Target, the ATPase subunit of phosphoribosylaminoimidazole carboxylase from Epsilonproteobacteria, or possibly one domain of it: MKNSNLFEIEQLPQIDSEIFETLIKHKNVTVKKIISNTLKTPQTFVQEEDEFVVLLKGCAKIEINGEIKKLKAGDWLFIPANTTHTLIKTKKTAVWLAVYIY

Starting design, a minibinder of 79 residues: QDKEYIIVLPGEGGGKMIVRLRMNKENAYRSVVEILKKQIKKKEKEGKLDKNYKLLKKALKKYEKLLKKEEKKRKKKNQ

Co-folded model of the target and the binder:
């Protein structure tokens, strides 16, 4: 069951893993909620969509364009299409909102 | 096409580099080849021709072959 509160966690993923939940698919826009549980193994992403992502809860370290960024709750990034980016780690439970645009 | 590929590459210190790609298969292999080339170039620039470097070179050969195979399939479909 999907709910309307982004901070509600119905199912916590295993440590060092993430859950992706699609909230909206409409035309050229997909909105996903992402929960990361103490990610230790770096994850590298490349996708064909532009991405706006905001960290709502927790802390994270991300590398984009050779630059390491430390994110806290409230911080956001715009990641253009085909840009390699690496989620290096998250602290505790991180909650993200991601908007993908074609 | 809502396709995802998860590819595990050799990482530093005997670890893993996990690459998640949301694209078609040909473009996924092309992206992996590009990532591997950058990592290999970095190792060569730093003079670190270690075990990881050798594993990266081996992986590059593998994914270049896979990319070429996908390119051949696409060209046949367009004939």
């Amino acid at each position: 069951m999907k709910n309307s509160n982004l901070f509600e966690i119905e199912q916590l993923p295993q440590i060092d893993s993430e859950i992706f939940e699609t909230l909206i698919k409409h035309k050229n826009v997909t909105v996903k909620k992402i929960i990361s549980n103490t990610l230790k193994t770096p994850q590298t992403f490349v996708q064909e969509e532009d991405e706006f992502v905001v960290l709502l809860k927790g802390c994270a370290k991300i590398e984009i364009n050779g630059e390491i960024k430390k994110l806290k709750a409230g911080d956001w990034l715009f990641i253009p299409a085909n840009t390699t980016h690496t989620l290096i780690k998250t602290k505790k439970t991180a909650v993200w909102l991601a908007v993908y645009i074609y | 096409q809502d396709k995802e590929y998860i590819i595990v590459l050799p990482g530093e210190g005997g670890g893993k580099m996990i690459v998640r790609l949301r694209m078609n298969k040909e473009n996924a292999y092309r992206s992996v080849v590009e990532i591997l080339k950058k990592q290999i170039k970095k190792k060569e620039k730093e003079g670190k021709l270690d075990k990881n470097y050798k594993l990266l070179k081996k992986a590059l050969k593998k994914y270049e072959k896979l990319l070429k195979k996908e390119e051949k399939k696409r060209k046949k479909k367009n004939q």

The site lay along a target strand running from Q43 to Q47, flanked by loop residues P42, E48 and E49. The binder's second strand paired with it, and backbone hydrogen bonds joined binder residues I18, R20 and R22 to target residues T44 and V46. Side chains added packing and polar contacts along this seam, and N27 in the binder's first helix made a hydrogen bond to target E48. All structures and binding effects described here were computed, and would need to be confirmed by experiment.

Each variant carried two mutations in the binder and was compared with the incumbent, the best design up to that point.

The first variant changed V to N at position 19 and R to K at position 22, and was predicted to diminish binding. On the pairing strand, binder V19 had packed against target T44, while R22 lay against target Q47 and formed a salt bridge with E49, close to the like charge of K32. The variant had no reliable pose, so its contacts could not be read. Lysine keeps the charge but lacks arginine's reach and broad hydrogen-bonding head, and asparagine is less suited than valine to a strand. Either could have mattered.

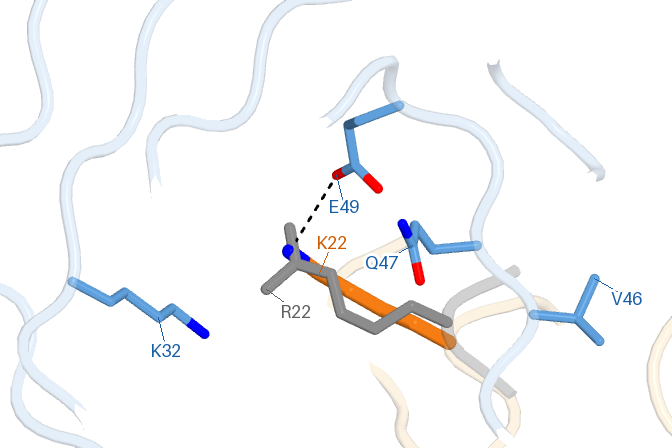
R to K at binder position 22 near target K32, V46, Q47 and E49, with the old side chain gray, the new one orange and the target's residues blue. Here and below, any dashes link polar atoms that lie close in one sampled model; only those that persist from model to model count as bonds in the text.

Changing D to T at position 2 and I to V at position 18 was favored by the calculation. Binder D2, in a loop, had only grazed target K25, whereas T2 made a hydrogen bond to target E48. A neutral hydroxyl plausibly suited that acidic neighbor better than a carboxylate did. V18 kept the isoleucine's packing on target Q43 and its backbone bond to T44. Elsewhere, binder N27 lost its bond to E48, and R22 gained packing against target E49. Both mutations were carried forward in the new incumbent.

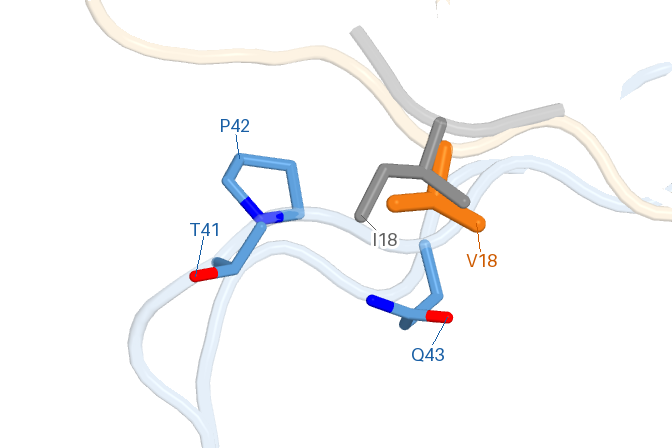
I to V at binder position 18, beside target T41, P42 and Q43.

The calculation disfavored V to A at position 18 combined with I to M at position 35. Binder V18 had rested on target Q43, and I35, in the first helix, on target T84. No dependable model of the complex emerged. Alanine offers less surface and a weaker preference for strands, and methionine is more flexible than isoleucine, so either contact may have loosened.

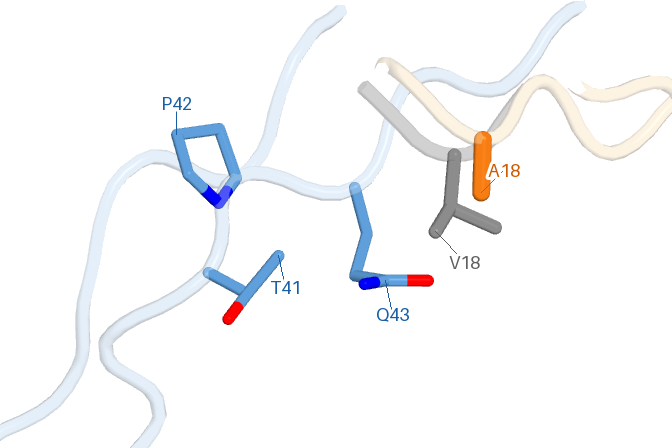
V to A at binder position 18, with target T41, P42 and Q43.

A large drop in binding was predicted for R to Y at position 20 with M to I at position 23. Binder R20 had made a hydrogen bond to target Q43 and packed on F45, while M23, at the end of the strand, lay against target V46, Q47 and E48. The variant could not be placed with confidence. A rigid ring and a side chain branched next to the backbone may have been poor stand-ins for two long, adaptable ones.

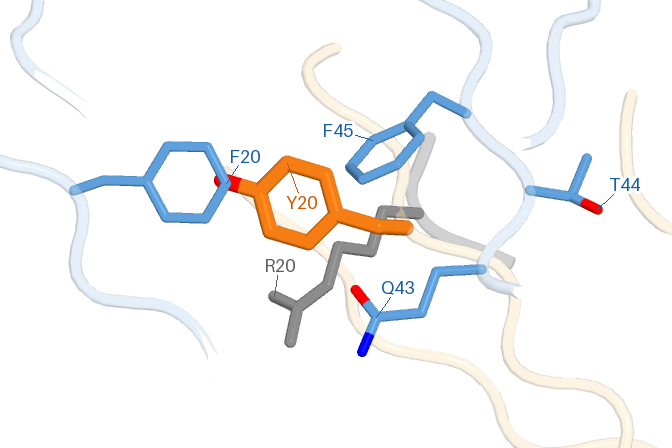
R to Y at binder position 20, among target F20, Q43, T44 and F45.

K to R at position 16, together with R to E at position 20, was strongly disfavored and left the pose uncertain. Binder K16 had only brushed target T41 and P42, and its replacement kept the charge. The likelier cause was glutamate at position 20, which reversed the charge and shortened the side chain that had spanned target Q43 and F45.

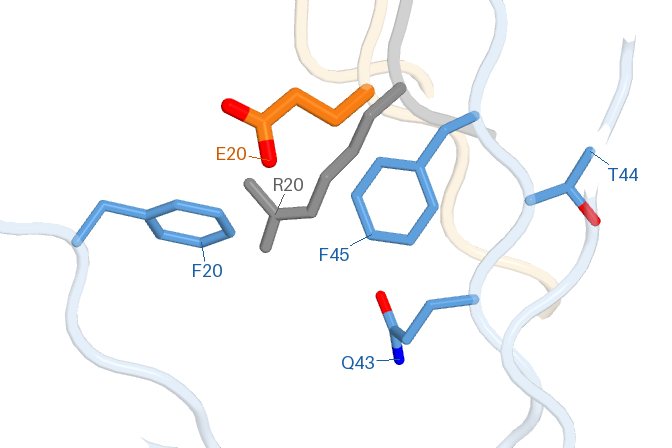
R to E at binder position 20, shown with target F20, Q43, T44 and F45.

The variant with R to F at position 22 and M to K at position 23 was predicted to diminish binding sharply. In the incumbent, binder R22 made backbone bonds to target V46 and E48, packed on Q47, E49 and Y100, and paired its charge with E49. Phenylalanine could not form that salt bridge, and lysine put a charge where methionine had packed on target V46. With no trustworthy pose, these remained inferences.

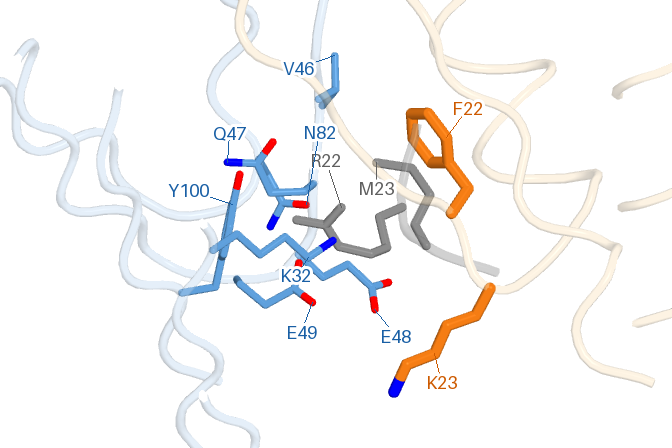
R to F at binder position 22 and M to K at position 23, laid onto the earlier design's pose, with target K32, V46, Q47, E48, E49, N82 and Y100.

Replacing R with E at position 20 and R with N at position 22 was heavily disfavored, and no clear binding mode was found. The binder lost both of the arginines that had reached target Q43 and E49. Shorter polar groups probably could not cover the same distances, and the added negative charge may have sat badly near the target's acidic loop.

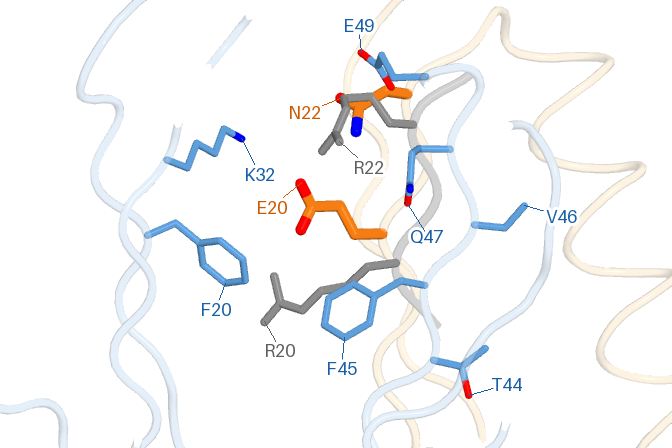
R to N at binder position 22 and R to E at position 20, with target F20, K32, T44, F45, V46, Q47 and E49.

Predicted binding fell steeply with R to Q at position 22 and I to L at position 35. Glutamine can donate hydrogen bonds, but has no charge to offer target E49. Leucine kept the nonpolar character of the helix residue that had touched target T84, though with another shape. The pose was unresolved, and the missing salt bridge was the more obvious suspect.

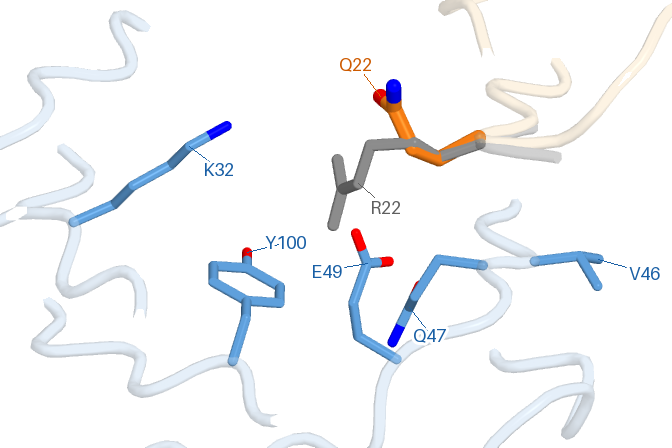
R to Q at binder position 22, near target K32, V46, Q47, E49 and Y100.

The calculation strongly disfavored R to I at position 22 paired with M to I at position 23, and gave no secure placement. Isoleucine generally suits strands, but here it replaced two side chains that had extended across target Q47 toward E48 and E49. A preference for strand geometry apparently could not make up for the lost reach and charge.

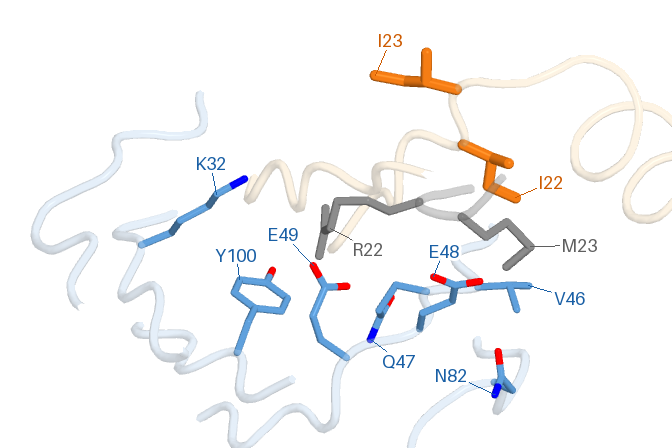
R to I at binder position 22 and M to I at position 23, laid onto the earlier design's pose, with target K32, V46, Q47, E48, E49, N82 and Y100.

M to L at position 17 and M to H at position 23 together were predicted to diminish binding greatly. Binder M17 had made only glancing contact with target P42 and T44, whereas M23 had packed on V46, Q47 and E48. Histidine's flat, polar ring may have fitted that surface poorly, although the modelled complex was too uncertain to show it.

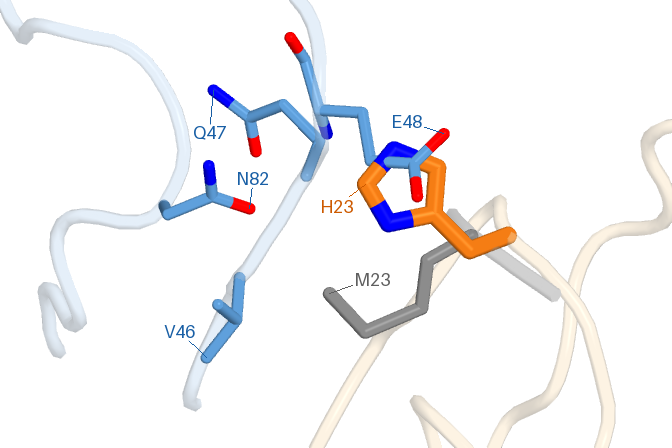
M to H at binder position 23, laid onto the earlier design's pose, beside target V46, Q47, E48 and N82.

V to T at position 19 with R to M at position 22 was also disfavored by a wide margin, without a credible pose. Threonine kept the shape of the valine that had packed on target T44. Methionine mimicked arginine's nonpolar stem but not its charged tip, which suggested that packing on target Q47 and Y100 was insufficient without a partner for E49.

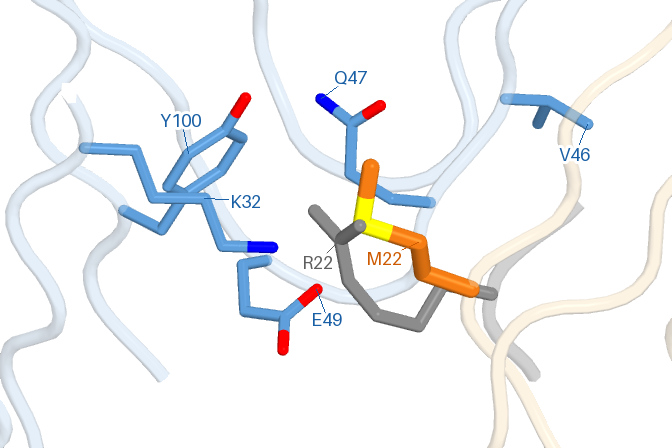
R to M at binder position 22, with target K32, V46, Q47, E49 and Y100.

A severe loss of binding was predicted when T to V at position 2 accompanied R to P at position 20. Valine lacked the hydroxyl that had bonded to target E48. Proline has no backbone NH, and it replaced a residue whose main chain had bonded to target T44 and V46. It probably disrupted the middle of the strand pairing, and no reliable arrangement of the two chains was obtained.

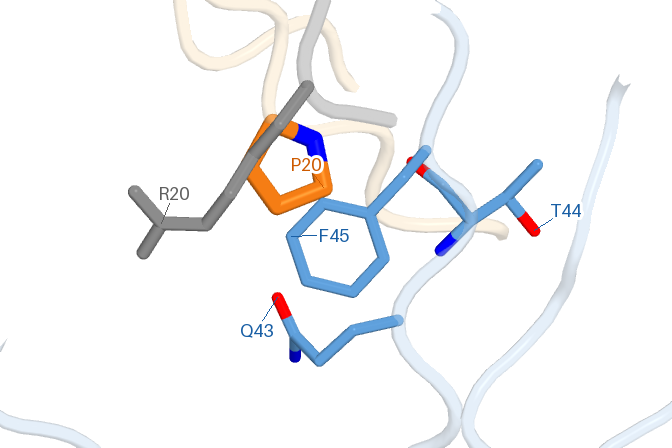
R to P at binder position 20, opposite target Q43, T44 and F45.

K to P at position 16 and M to L at position 23 were predicted to boost binding greatly. Like the lysine before it, binder P16 only skimmed target T41 and P42, and L23 packed on the same V46, Q47 and E48 as methionine had. Packing of binder V19 on target T44 and of R22 on E49 actually fell away, so the contacts did not explain the gain. Proline, outside the paired stretch, may have stiffened the start of the strand, and leucine may have filled the same space with less flexibility. This variant, with both mutations, became the incumbent.

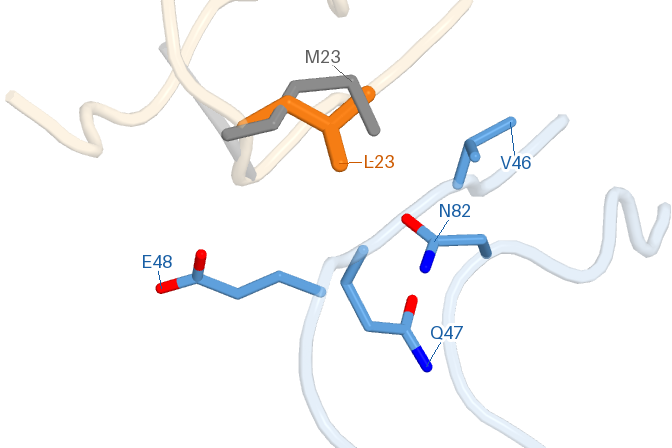
M to L at binder position 23, against target V46, Q47, E48 and N82.

On this background, V to N at position 19 and R to K at position 22 were tried again and were strongly disfavored, once more with no settled pose. Binder V19 now scarcely reached target T44, while R22 retained its salt bridge to E49. That pointed toward the lysine, although asparagine could still have unsettled the binder's own strand.

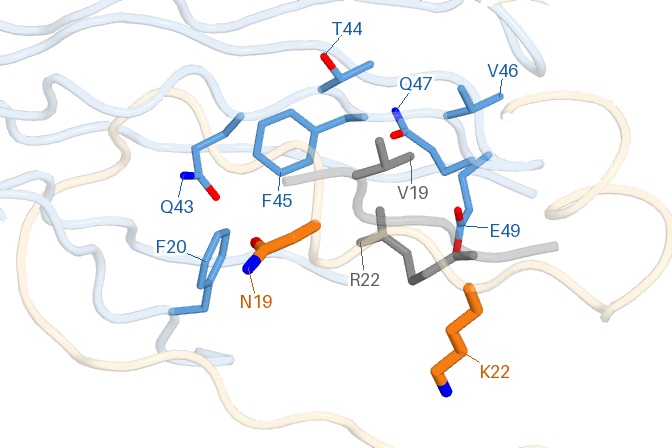
R to K at binder position 22 and V to N at position 19, laid onto the earlier design's pose, with target F20, Q43, T44, F45, V46, Q47 and E49.

P to A at position 16 with L to V at position 23 was predicted to diminish binding markedly. Binder A16 grazed target T41 and P42 as proline had, but V23 packed only on Q47, giving up V46 and E48. Binder V19 regained its packing on target T44, and R22 exchanged packing on Y100 for packing on E49. Valine appeared too short to cover the leucine's patch, though removing the proline may also have contributed.

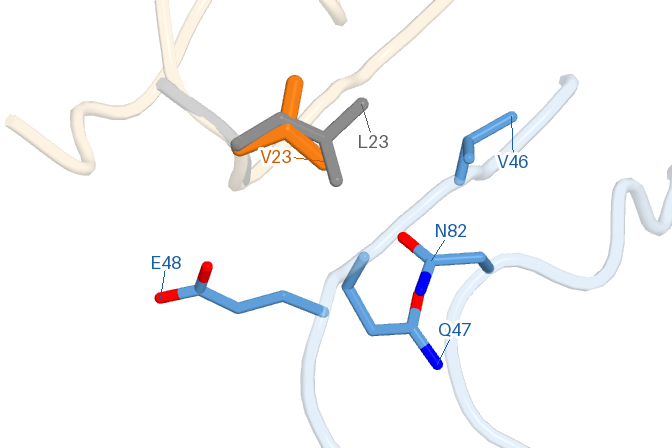
L to V at binder position 23, with target V46, Q47, E48 and N82.

The calculation weighed heavily against R to L at position 20 combined with R to Y at position 22. Leucine might have packed on target F45 and tyrosine on Y100, but the first could not hydrogen-bond to Q43 through its side chain, and the second could not form a salt bridge with E49. No convincing complex was modelled.

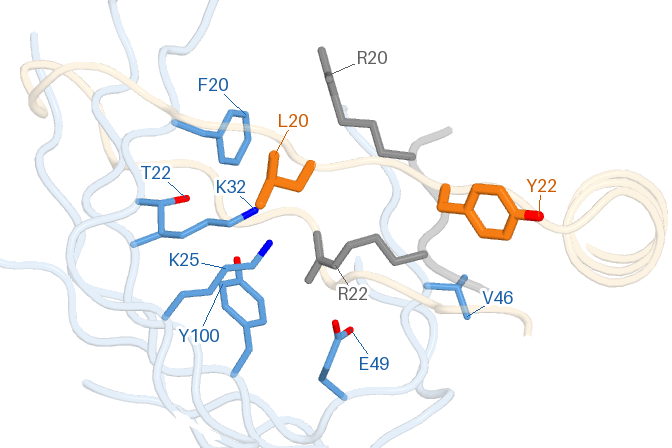
R to Y at binder position 22 and R to L at position 20, laid onto the earlier design's pose, with target F20, T22, K25, K32, V46, E49 and Y100.

Much weaker binding was predicted for L to I at position 21 with R to F at position 22, and the binder's placement was doubtful. Binder L21 had packed on target V46, a contact that moving the side chain's branch point could have altered. Phenylalanine removed the repulsion from target K32, but any such relief seemed to be outweighed, perhaps by losing the attraction to E49.

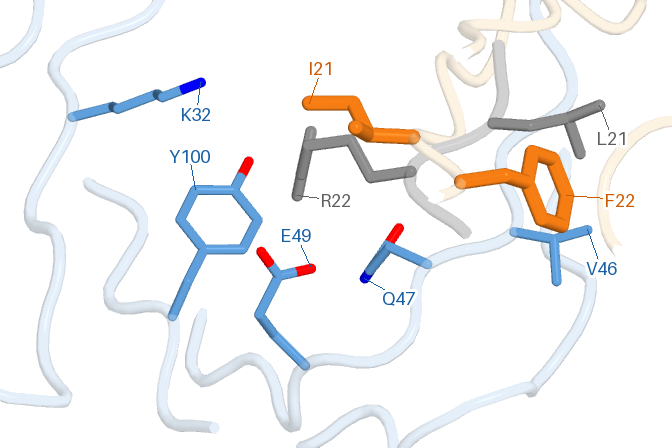
R to F at binder position 22 and L to I at position 21, laid onto the earlier design's pose, with target K32, V46, Q47, E49 and Y100.

Changing R to E at position 20 and L to R at position 21 was strongly disfavored, with no pose that could be trusted. Neighboring side chains in a strand point to opposite faces, so the new arginine was unlikely to take over the old one's contacts with target Q43 and F45. It instead put a charge where leucine had met the nonpolar target V46.

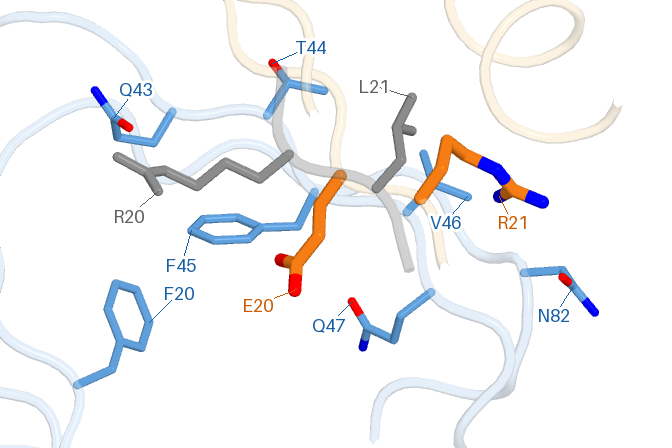
R to E at binder position 20 and L to R at position 21, laid onto the earlier design's pose, with target F20, Q43, T44, F45, V46, Q47 and N82.

M to E at position 17 with Q to K at position 39 was predicted to boost binding. Where methionine had only brushed target P42, binder E17 packed against it and made a hydrogen bond to T44, whose hydroxyl is a natural partner for a carboxylate. Position 39, in the first helix, had no lasting target contact before or after. Binder V19 again packed on target T44, while R22 lost its packing on Y100. The new bond was a plausible source of the gain, though an indirect effect of K39 could not be excluded. Both mutations were kept.

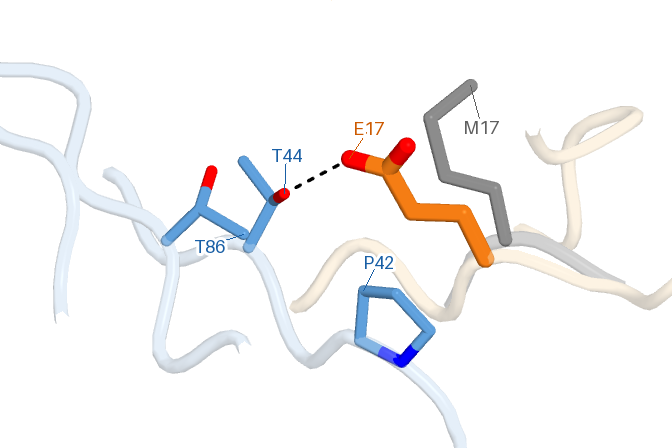
M to E at binder position 17, near target P42, T44 and T86.

That variant was the best overall, with a confidently modelled interface and much stronger predicted binding than the starting design. It differed from the start at T2, P16, E17, V18, L23 and K39.

Final design: QTKEYIIVLPGEGGGPEVVRLRLNKENAYRSVVEILKKKIKKKEKEGKLDKNYKLLKKALKKYEKLLKKEEKKRKKKNQ

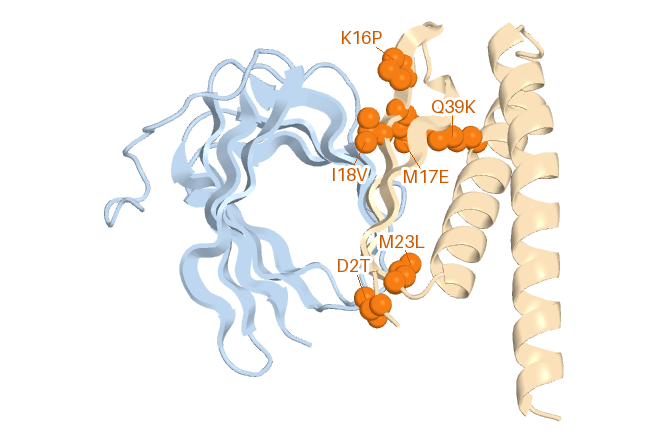
The whole final complex, with the target pale blue, the binder pale orange and the side chains that differ from the start as orange spheres.

Since mutations always came in pairs, the preferences of individual positions remained inferences. The predictions favored a binder strand whose backbone at positions 18, 20 and 22 paired with target P42, T44, V46 and E48. They favored arginine at position 20, bonding to target Q43 and lying on F45, and arginine at position 22, reaching target E49 despite the nearby K32. Every variant that replaced either arginine was disfavored, even those with lysine at 22.

Nonpolar side chains carried the rest of the seam, with binder V18 on target Q43, V19 on T44, L21 on V46, and L23 across V46, Q47 and E48. From the helix, binder S31 rested on target V46 and I35 on T84. At the margins, the favored designs offered a threonine hydroxyl at position 2 to target E48 and a glutamate at position 17 to target T44, with proline at position 16. The predictions argued for avoiding proline within the paired stretch, charge at position 21, and polar residues or ones branched next to the backbone at position 23, where leucine or methionine supplied the broad nonpolar cover that this target appeared to prefer.